# A helical minibinder against a DUF4783 domain

The binder covered a face of β-strands, and a loop at its edge, on a DUF4783 domain-containing protein from Bacteroidota.

Target sequence: MKKLFFFTILLSSTMAMAPAQNDNLSDITAAISAGNADALGKYFDEHVEVAVKDTEQTYSKAEAVKVVKNFFAKNKPTNFKQVHQGASKGQDSKYVIGNLSASTGSFRVYVFMKVSGGKTVIQEIRFD

Starting design, 82 residues: SLDQAFRDLRAIYRFRKTFVDSLLDQGLTPEEIQEGFEDFMRDVLEHIIRDSEVDEEEREELEEYAEDMQEQFNEFVEERAQ

In silico complex, binder last:
């Protein structure tokens, strides 16, 4: 009887882990690693700056998905390693920087995000 | 590498500038925005220095660059606040 009571309390403590509270970053990095531009595009803002090497342009969400899909088709991802991430004080923006290994070589990837109303959207993605 | 560290800092700087007008419209003071950038860039710089395997001279170059970025950012915020 008393053992079940203590066990329940311990489970409640472990289930309160904060990492699952805002999981958009893990979904975004997984989409990049898989080369899944459609999944990534779910997080695009209405207008997104997409940069590939020395070329950058602002696209609609739908066109940004096409641009990124073409990039992944030409440079098929094999691995994405997150190097660092951060959030602004007050949590109004986030970023992820990582190294993408692809069939054609390596790219430095920058994902710049706005947070509004608890929702994370990609405003800029760069493949350098 | 040192070149990559500079590129990372420049990319982050450019991105943070895009928020200044929105933050002012939300009622943050220029000082609050400038302090937020300082705290943010200090954390970024620590990660970049750790990850880049830079020597002492290269670290000092990155730190000087970050100080120049802070000064430029502070001026930009004050310009936008007028």
């Amino acid at each position: 009887m008393k053992k079940l009571f203590f066990f329940t309390i311990l489970l409640s403590s472990t289930m309160a882990m904060a990492p699952a509270q805002n999981d958009n970053l893990s979904d975004i990095t997984a989409a990049i690693s898989a080369g899944n531009a459609d999944a990534l595009g779910k997080y695009f803002d209405e207008h997104v700056e997409v940069a590939v090497k020395d070329t950058e342009q602002t696209y609609s969400k739908a066109e940004a998905v096409k641009v990124v899909k073409n990039f992944f088709a030409k440079n098929k991802p094999t691995n994405f390693k997150q190097v660092h991430q951060g959030a602004s004080k007050g949590q109004d923006s986030k970023y992820v920087i990582g190294n993408l290994s692809a069939s054609t070589g390596s790219f430095r990837v920058y994902v710049f995000m706005k947070v509004s109303g608890g929702k994370t959207v990609i405003q800029e993605i760069r493949f350098d | 590498s040192l070149d990559q560290a500079f590129r990372d800092l420049r990319a982050i700087y450019r991105f943070r500038k895009t928020f200044v007008d929105s933050l002012l419209d939300q009622g943050l003071t220029p000082e609050e925005i400038q302090e937020g950038f300082e705290d943010f860039m200090r954390d970024v710089l620590e990660h970049i220095i750790r990850d880049s395997e830079v020597d002492e001279e290269e670290r000092e170059e990155l730190e000087e660059y970050a100080e120049d970025m802070q000064e430029q950012f502070n001026e930009f915020v004050e310009e936008r606040a007028q």

At the start, the binder's first helix lay across the target's Y95, I97, R108, Y110 and F112 and reached D92 in the loop. Its second helix covered the target's V83, H84, A87, S88 and Y95. All structures and effects on binding described here were computed, and none was measured. Mutations always refer to the binder.

## 1. H47E

The binder carrying H47E was predicted to outperform the starting design. Histidine and glutamate both only grazed the target's H84 from the second helix. A carboxylate may suit a neighbouring histidine better, but the contacts did not explain the gain. H47E was carried forward.

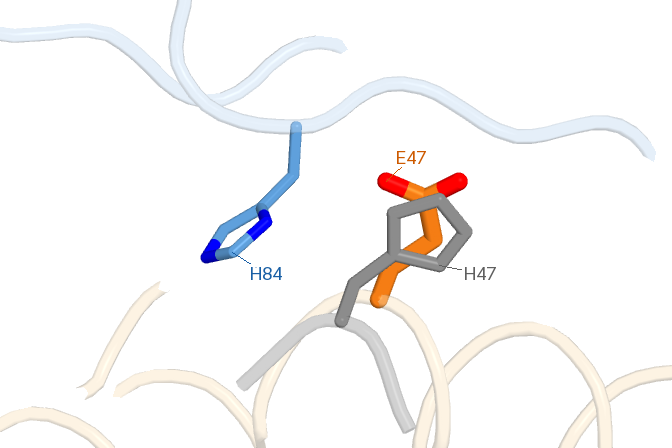
H47E beside the target's H84, with the old side chain gray, the new one orange and target residues blue. In every panel, a dashed line is a polar contact in that particular model; the text counts only contacts that most of the models share.

## 2. D8W/R16Y

Against the best design so far, D8W/R16Y likely lost heavily on binding. In the first helix, D8 had formed a salt bridge with the target's R108, hydrogen-bonded to Y110 and rested against I97, while R16 had hydrogen-bonded to the target's Q91. The mutant could not be placed reliably on the target. Bulky aromatics probably disrupted this polar pairing, though neither mutation was tested alone.

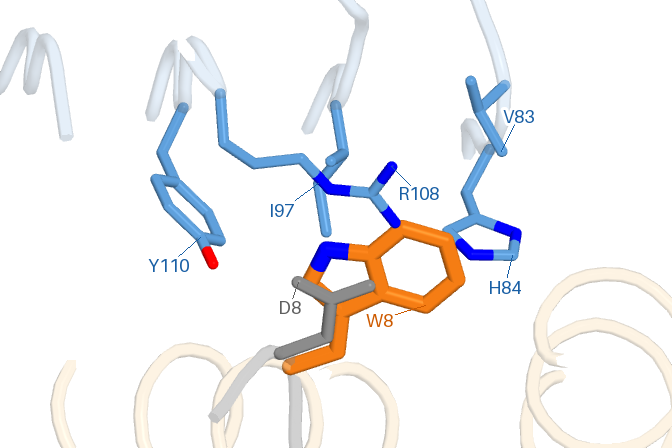
D8W laid onto the earlier pose, with the target's V83, H84, I97, R108 and Y110.

## 3. L28M/S52D

Predicted binding for L28M/S52D was about equivalent to the best design so far. In the loop between the first two helices, methionine preserved leucine's contact with the target's Q91, and D52 newly brushed the target's H84. Binder E47 gained hydrogen bonds to the target's Y95 and Q85 backbone, while binder D51 left V83. Neither mutation was kept.

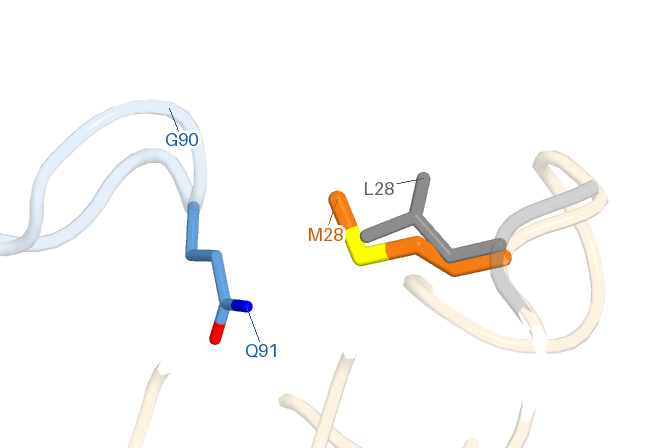
L28M near the target's G90 and Q91.

## 4. F37L

With F37L, the complex was expected to be less stable. F37, in the second helix, had no persistent target contact, and leucine only skimmed the target's Q91. Binder R16 even gained a hydrogen bond to the target's S88. The contacts left the loss unexplained, although the ring may have supported the binder's own fold.

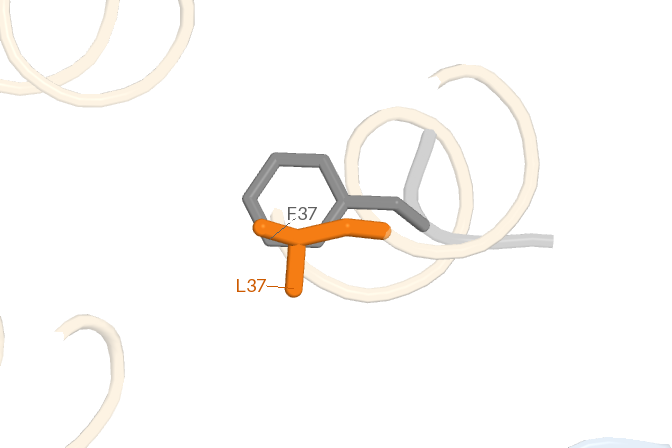
F37L, with no target residue close enough to be drawn.

## 5. R16A/Q26N

The R16A/Q26N mutant was predicted to bind less well than the best design so far. Alanine gave up the hydrogen bond to the target's Q91, and the shorter asparagine lost a faint contact with D92. The binder repositioned, its L23 leaving Q91 and its R14 forming salt bridges with the target's E49 and E56. These apparently did not compensate for the loosened hold on the loop.

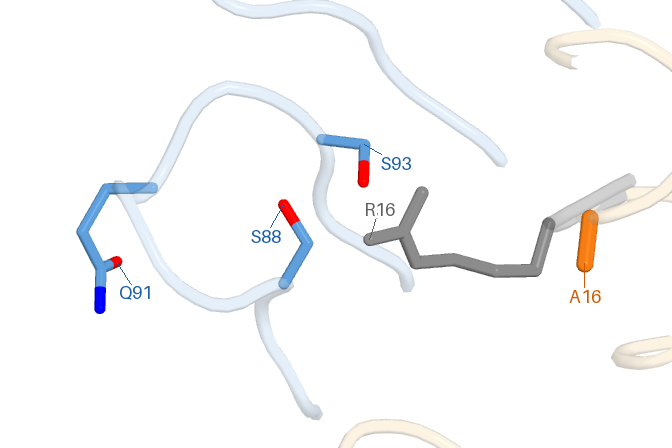
R16A near the target's S88, Q91 and S93.

## 6. F37Y/D51T

Against the best design so far, F37Y/D51T likely won on binding. Y37 retained a ring and lightly reached the target's Q91, T51 took over aspartate's contact with V83, and binder Q26 gained a hydrogen bond to the target's D92. Uncharged, methyl-bearing threonine plausibly suits a valine better, but the credit could not be divided. Both mutations joined H47E in the best design so far.

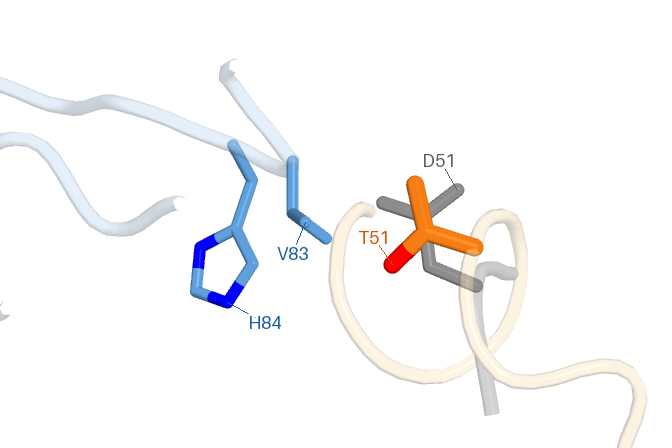
D51T beside the target's V83 and H84.

## 7. L23G/L28M

L23G/L28M came out weaker in predicted binding. L23, late in the first helix, had leaned on the target's Q91; glycine hardly reached it, while M28 stayed in contact. The binder moved, separating its A11, I12 and F15 from the target's F112, I97 and M113, respectively. Since L28M had been tolerated in mutant 3, the helix-weakening glycine was the likelier cause.

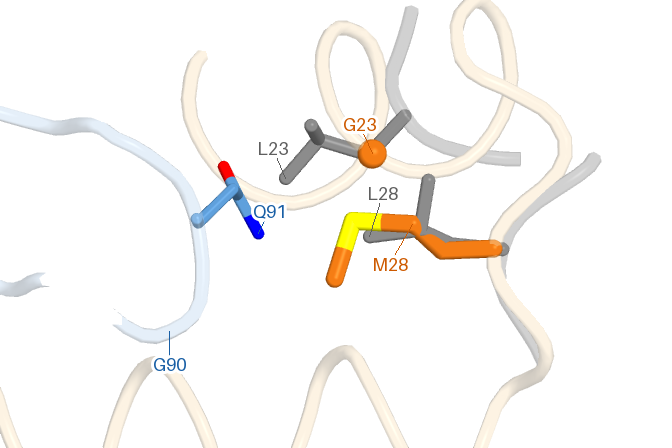
L23G/L28M near the target's G90 and Q91, with the old binder laid onto the new pose.

## 8. L23F/E47V

Adding L23F/E47V was expected to make the complex less stable. F23 lay against the target's D92 instead of Q91, and V47 kept glutamate's contact with H84 but lacked its charge. Binder F19 and Q26 lost D92, and binder L28 lost Q91. The larger ring may have crowded the loop, though the valine could also have contributed.

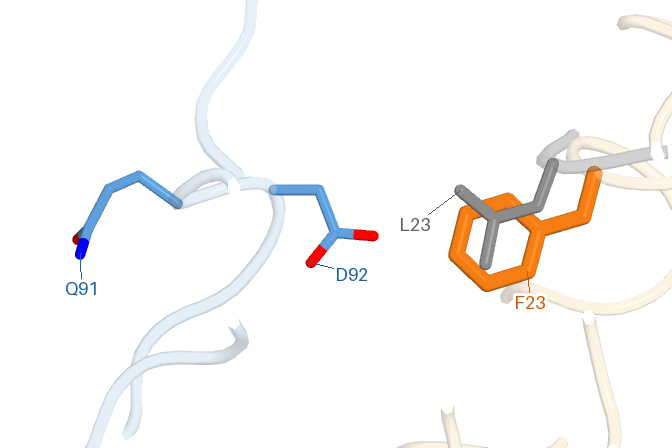
L23F beside the target's Q91 and D92.

## 9. R14K/E53G

The binder carrying R14K/E53G was predicted to match the best design so far. K14, in the first helix, formed salt bridges with the target's E49 and E56 but, like arginine, remained near its positively charged R126. Loop position 53 stayed clear of the target. Exposed salt bridges often yield little because they compete with water. The pair was not kept.

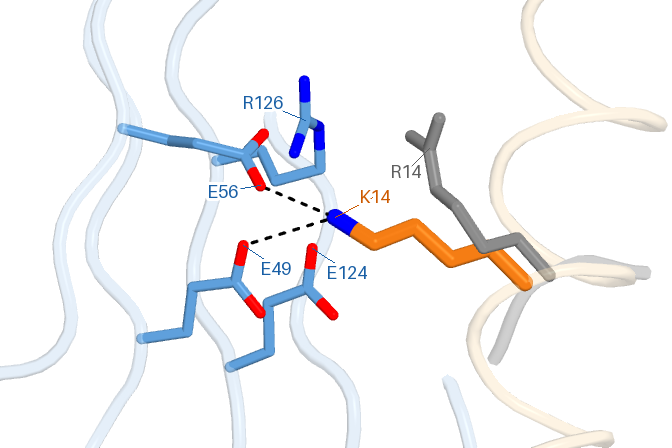
R14K among the target's E49, E56, E124 and R126.

## 10. G36S

Against the best design so far, G36S likely lost by a wide margin on binding. G36, in the second helix, had just touched the target's Q91, and serine did not. The binder settled differently, losing the hydrogen bond from its R16 to Q91 and the contacts of its A11 and F15 with the target's F112 and M113. Even a small side chain seemed to prevent the close approach that glycine allowed.

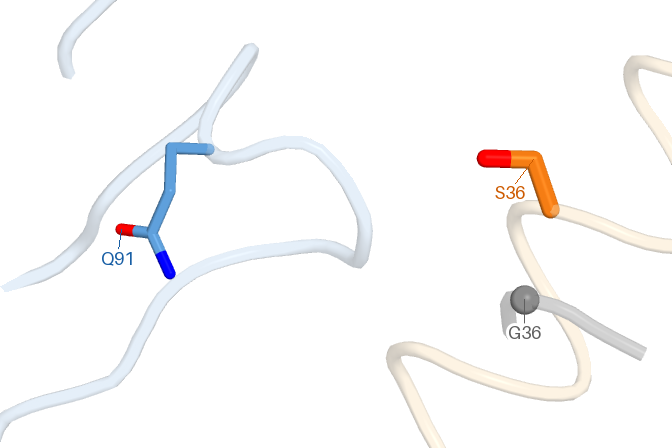
G36S near the target's Q91.

## 11. E32Q

In predicted binding, E32Q was roughly level with the best design so far. This residue, early in the second helix, hydrogen-bonded to the target's Q91 through its backbone both before and after. That probably explained why removing the charge mattered little. E32 was retained.

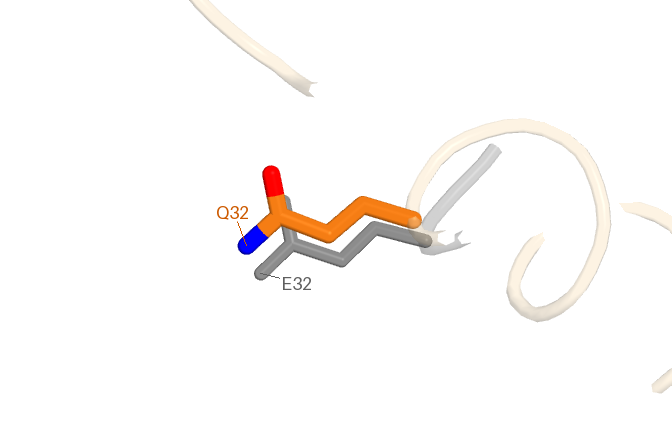
E32Q, with no target residue close enough to be drawn.

## 12. L23R

With L23R, the modelled complex was less stable. Arginine traded leucine's contact with the target's Q91 for hydrogen bonds to S88 and S93. Meanwhile binder R16 lost its bond to Q91, and binder A11 and I12 lost the target's F112 and I97. The new polar bonds appeared to cost hydrophobic contact farther along the helix.

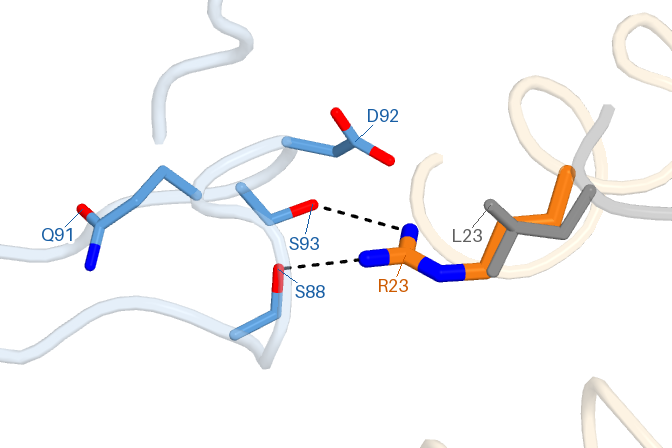
L23R among the target's S88, Q91, D92 and S93.

## 13. E32G

The E32G mutant was predicted to bind about as well as the best design so far. The backbone hydrogen bond to the target's Q91 survived removal of the whole side chain, supporting the view that main-chain placement was what counted here. The mutation was not adopted.

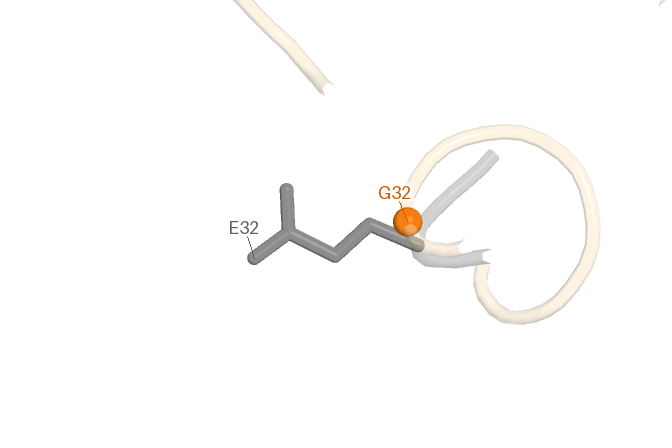
E32G, with no target residue close enough to be drawn.

## 14. L28A

Against the best design so far, L28A likely lost on binding. Alanine fell short of the target's Q91. Binder L23 also let go of Q91, and binder F19 and Q26 lost D92, although T51 gained a hydrogen bond to the target's H84. As methionine had preserved the Q91 contact, position 28 seemed to need a long nonpolar side chain.

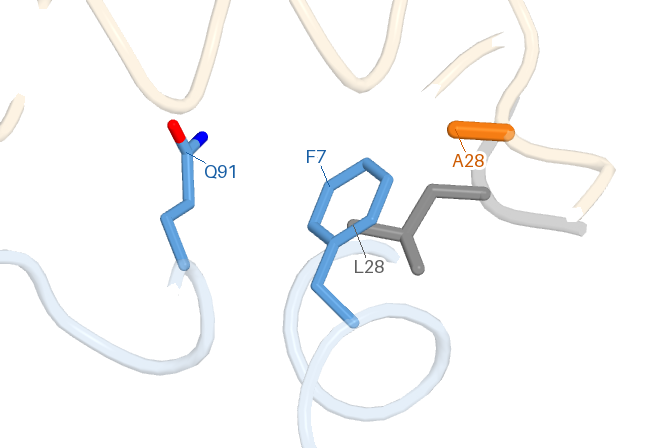
L28A with the target's F7 and Q91.

## 15. T51L

Predicted binding was weaker for T51L. Leucine kept threonine's contact with the target's V83 and added H84. At the other end of the interface, however, binder Q26 and L28 lost the target's D92 and Q91. The extra bulk may have levered the binder slightly away from the loop.

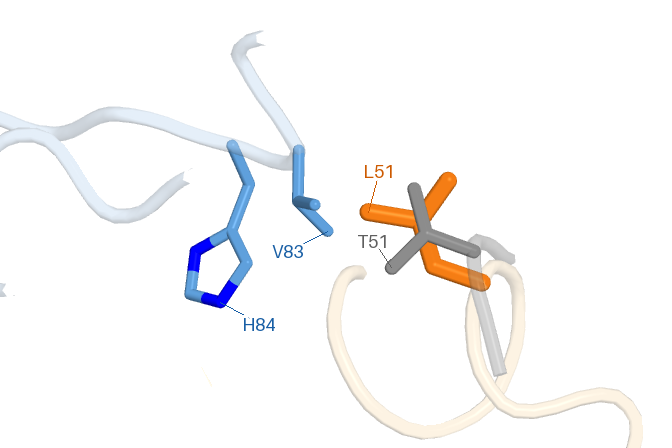
T51L beside the target's V83 and H84.

## 16. A11G/R14K

Introducing A11G/R14K was expected to leave the complex far less stable. A11 had nestled against the target's Y110 and F112, whereas glycine only brushed F112. K14 paired with the target's E56, but binder contacts with D92 and V83 disappeared. R14K had been tolerated in mutant 9, which pointed toward A11G: glycine removes a well-placed methyl group and tends to destabilize helices.

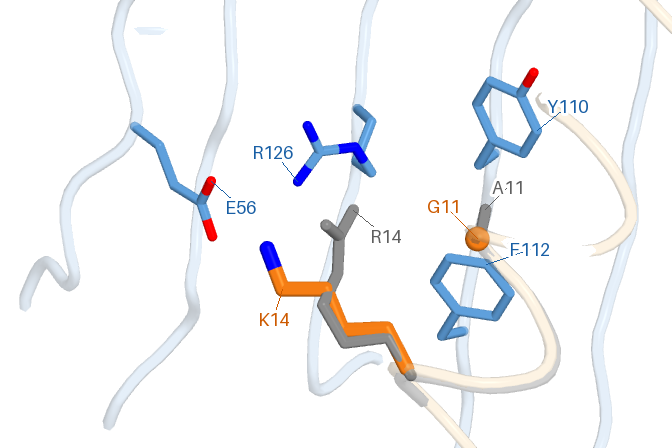
A11G/R14K with the target's E56, Y110, F112 and R126.

## 17. S22N/V54L

The binder carrying S22N/V54L was predicted to underperform the best design so far. Neither original residue had held a lasting target contact. N22, in the first helix, hydrogen-bonded to the target's Q123, while loop residue L54 remained off the interface. Binder A11, F15 and R16 lost the target's F112, M113 and Q91, respectively. The new bond may have drawn the helix out of position, but the mutations were not separated.

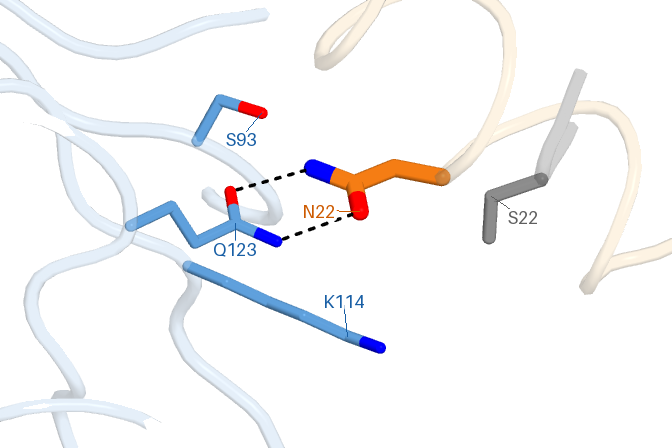
S22N near the target's S93, K114 and Q123, with the old binder laid onto the new pose.

## 18. L23T/F40Y

Against the best design so far, L23T/F40Y likely lost badly on binding. T23 no longer reached the target's Q91, while Y40 covered A87, S88 and Y95 as phenylalanine had. Binder R16 lost its bond to Q91, and binder F19 slid from the target's D92 and S93 to S88. Shortening residue 23 fitted the earlier losses there, but a penalty for burying tyrosine's hydroxyl was also possible.

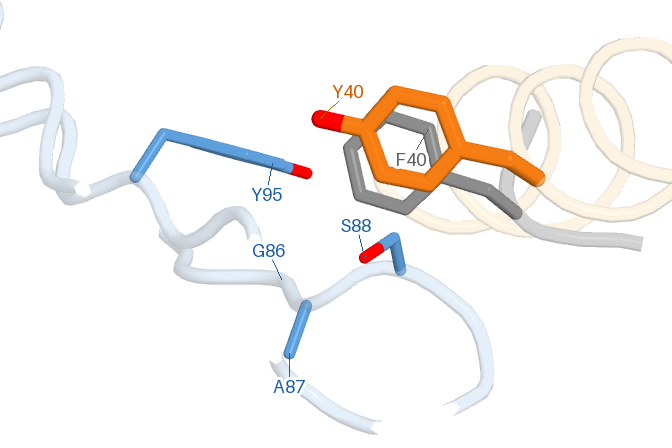
F40Y against the target's G86, A87, S88 and Y95.

## 19. G36F

G36F was far weaker in predicted binding. Despite its size, phenylalanine did not keep glycine's light contact with the target's Q91. As with G36S, binder A11, F15 and R16 lost the target's F112, M113 and Q91. Similar losses from a small polar group and a large nonpolar one suggested a lack of room for a side chain.

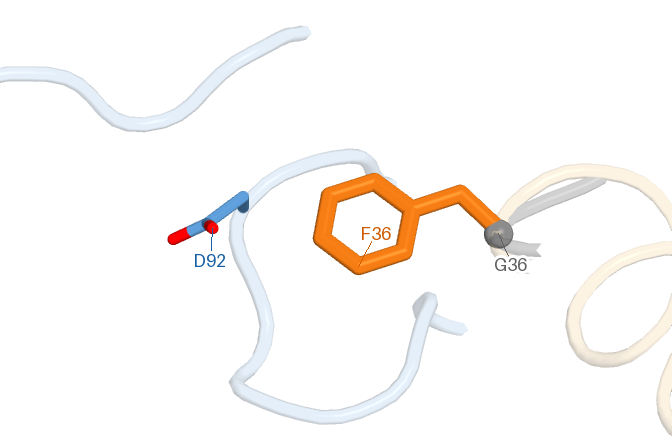
G36F near the target's D92, with the old binder laid onto the new pose.

## What the predictions favor

The best design overall was mutant 6, carrying H47E/F37Y/D51T. It was predicted to bind better than the start, with a confidently modelled interface.

Final sequence: SLDQAFRDLRAIYRFRKTFVDSLLDQGLTPEEIQEGYEDFMRDVLEEIIRTSEVDEEEREELEEYAEDMQEQFNEFVEERAQ

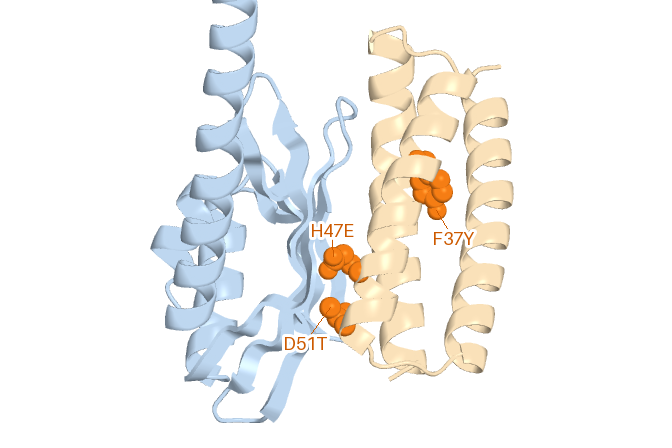
The final complex, with the target pale blue, the binder pale orange and the side chains that differ from the start as orange spheres.

On the strands, the predictions favored nonpolar binder residues: a small A11 against the target's Y110 and F112, I12 against Y95 and I97, aromatic F15 against F112 and M113, and F40 and V44 over Y95. Binder Q4 and acidic D8 supplied polar partners for the target's R108 and Y110. Several of these positions were never varied, so their roles rested on contacts alone.

At the target's Q91 and D92, the favored binder had glycine at 36, leucine at 23, leucine or methionine at 28, the F19 ring, and hydrogen bonds from R16 and Q26. Beside the target's H84 and V83, it had glutamate at 47 and a compact threonine at 51, with an aromatic residue retained at 37. Position 32 worked through its backbone and tolerated substitution.

The predictions argued against adding a side chain at 36, shortening 11 or 28, replacing L23, enlarging T51, or placing aromatics at 8 and 16 together. New salt bridges and hydrogen bonds brought no predicted gain when they came at the expense of the hold on the target's loop or its hydrophobic patch around F112.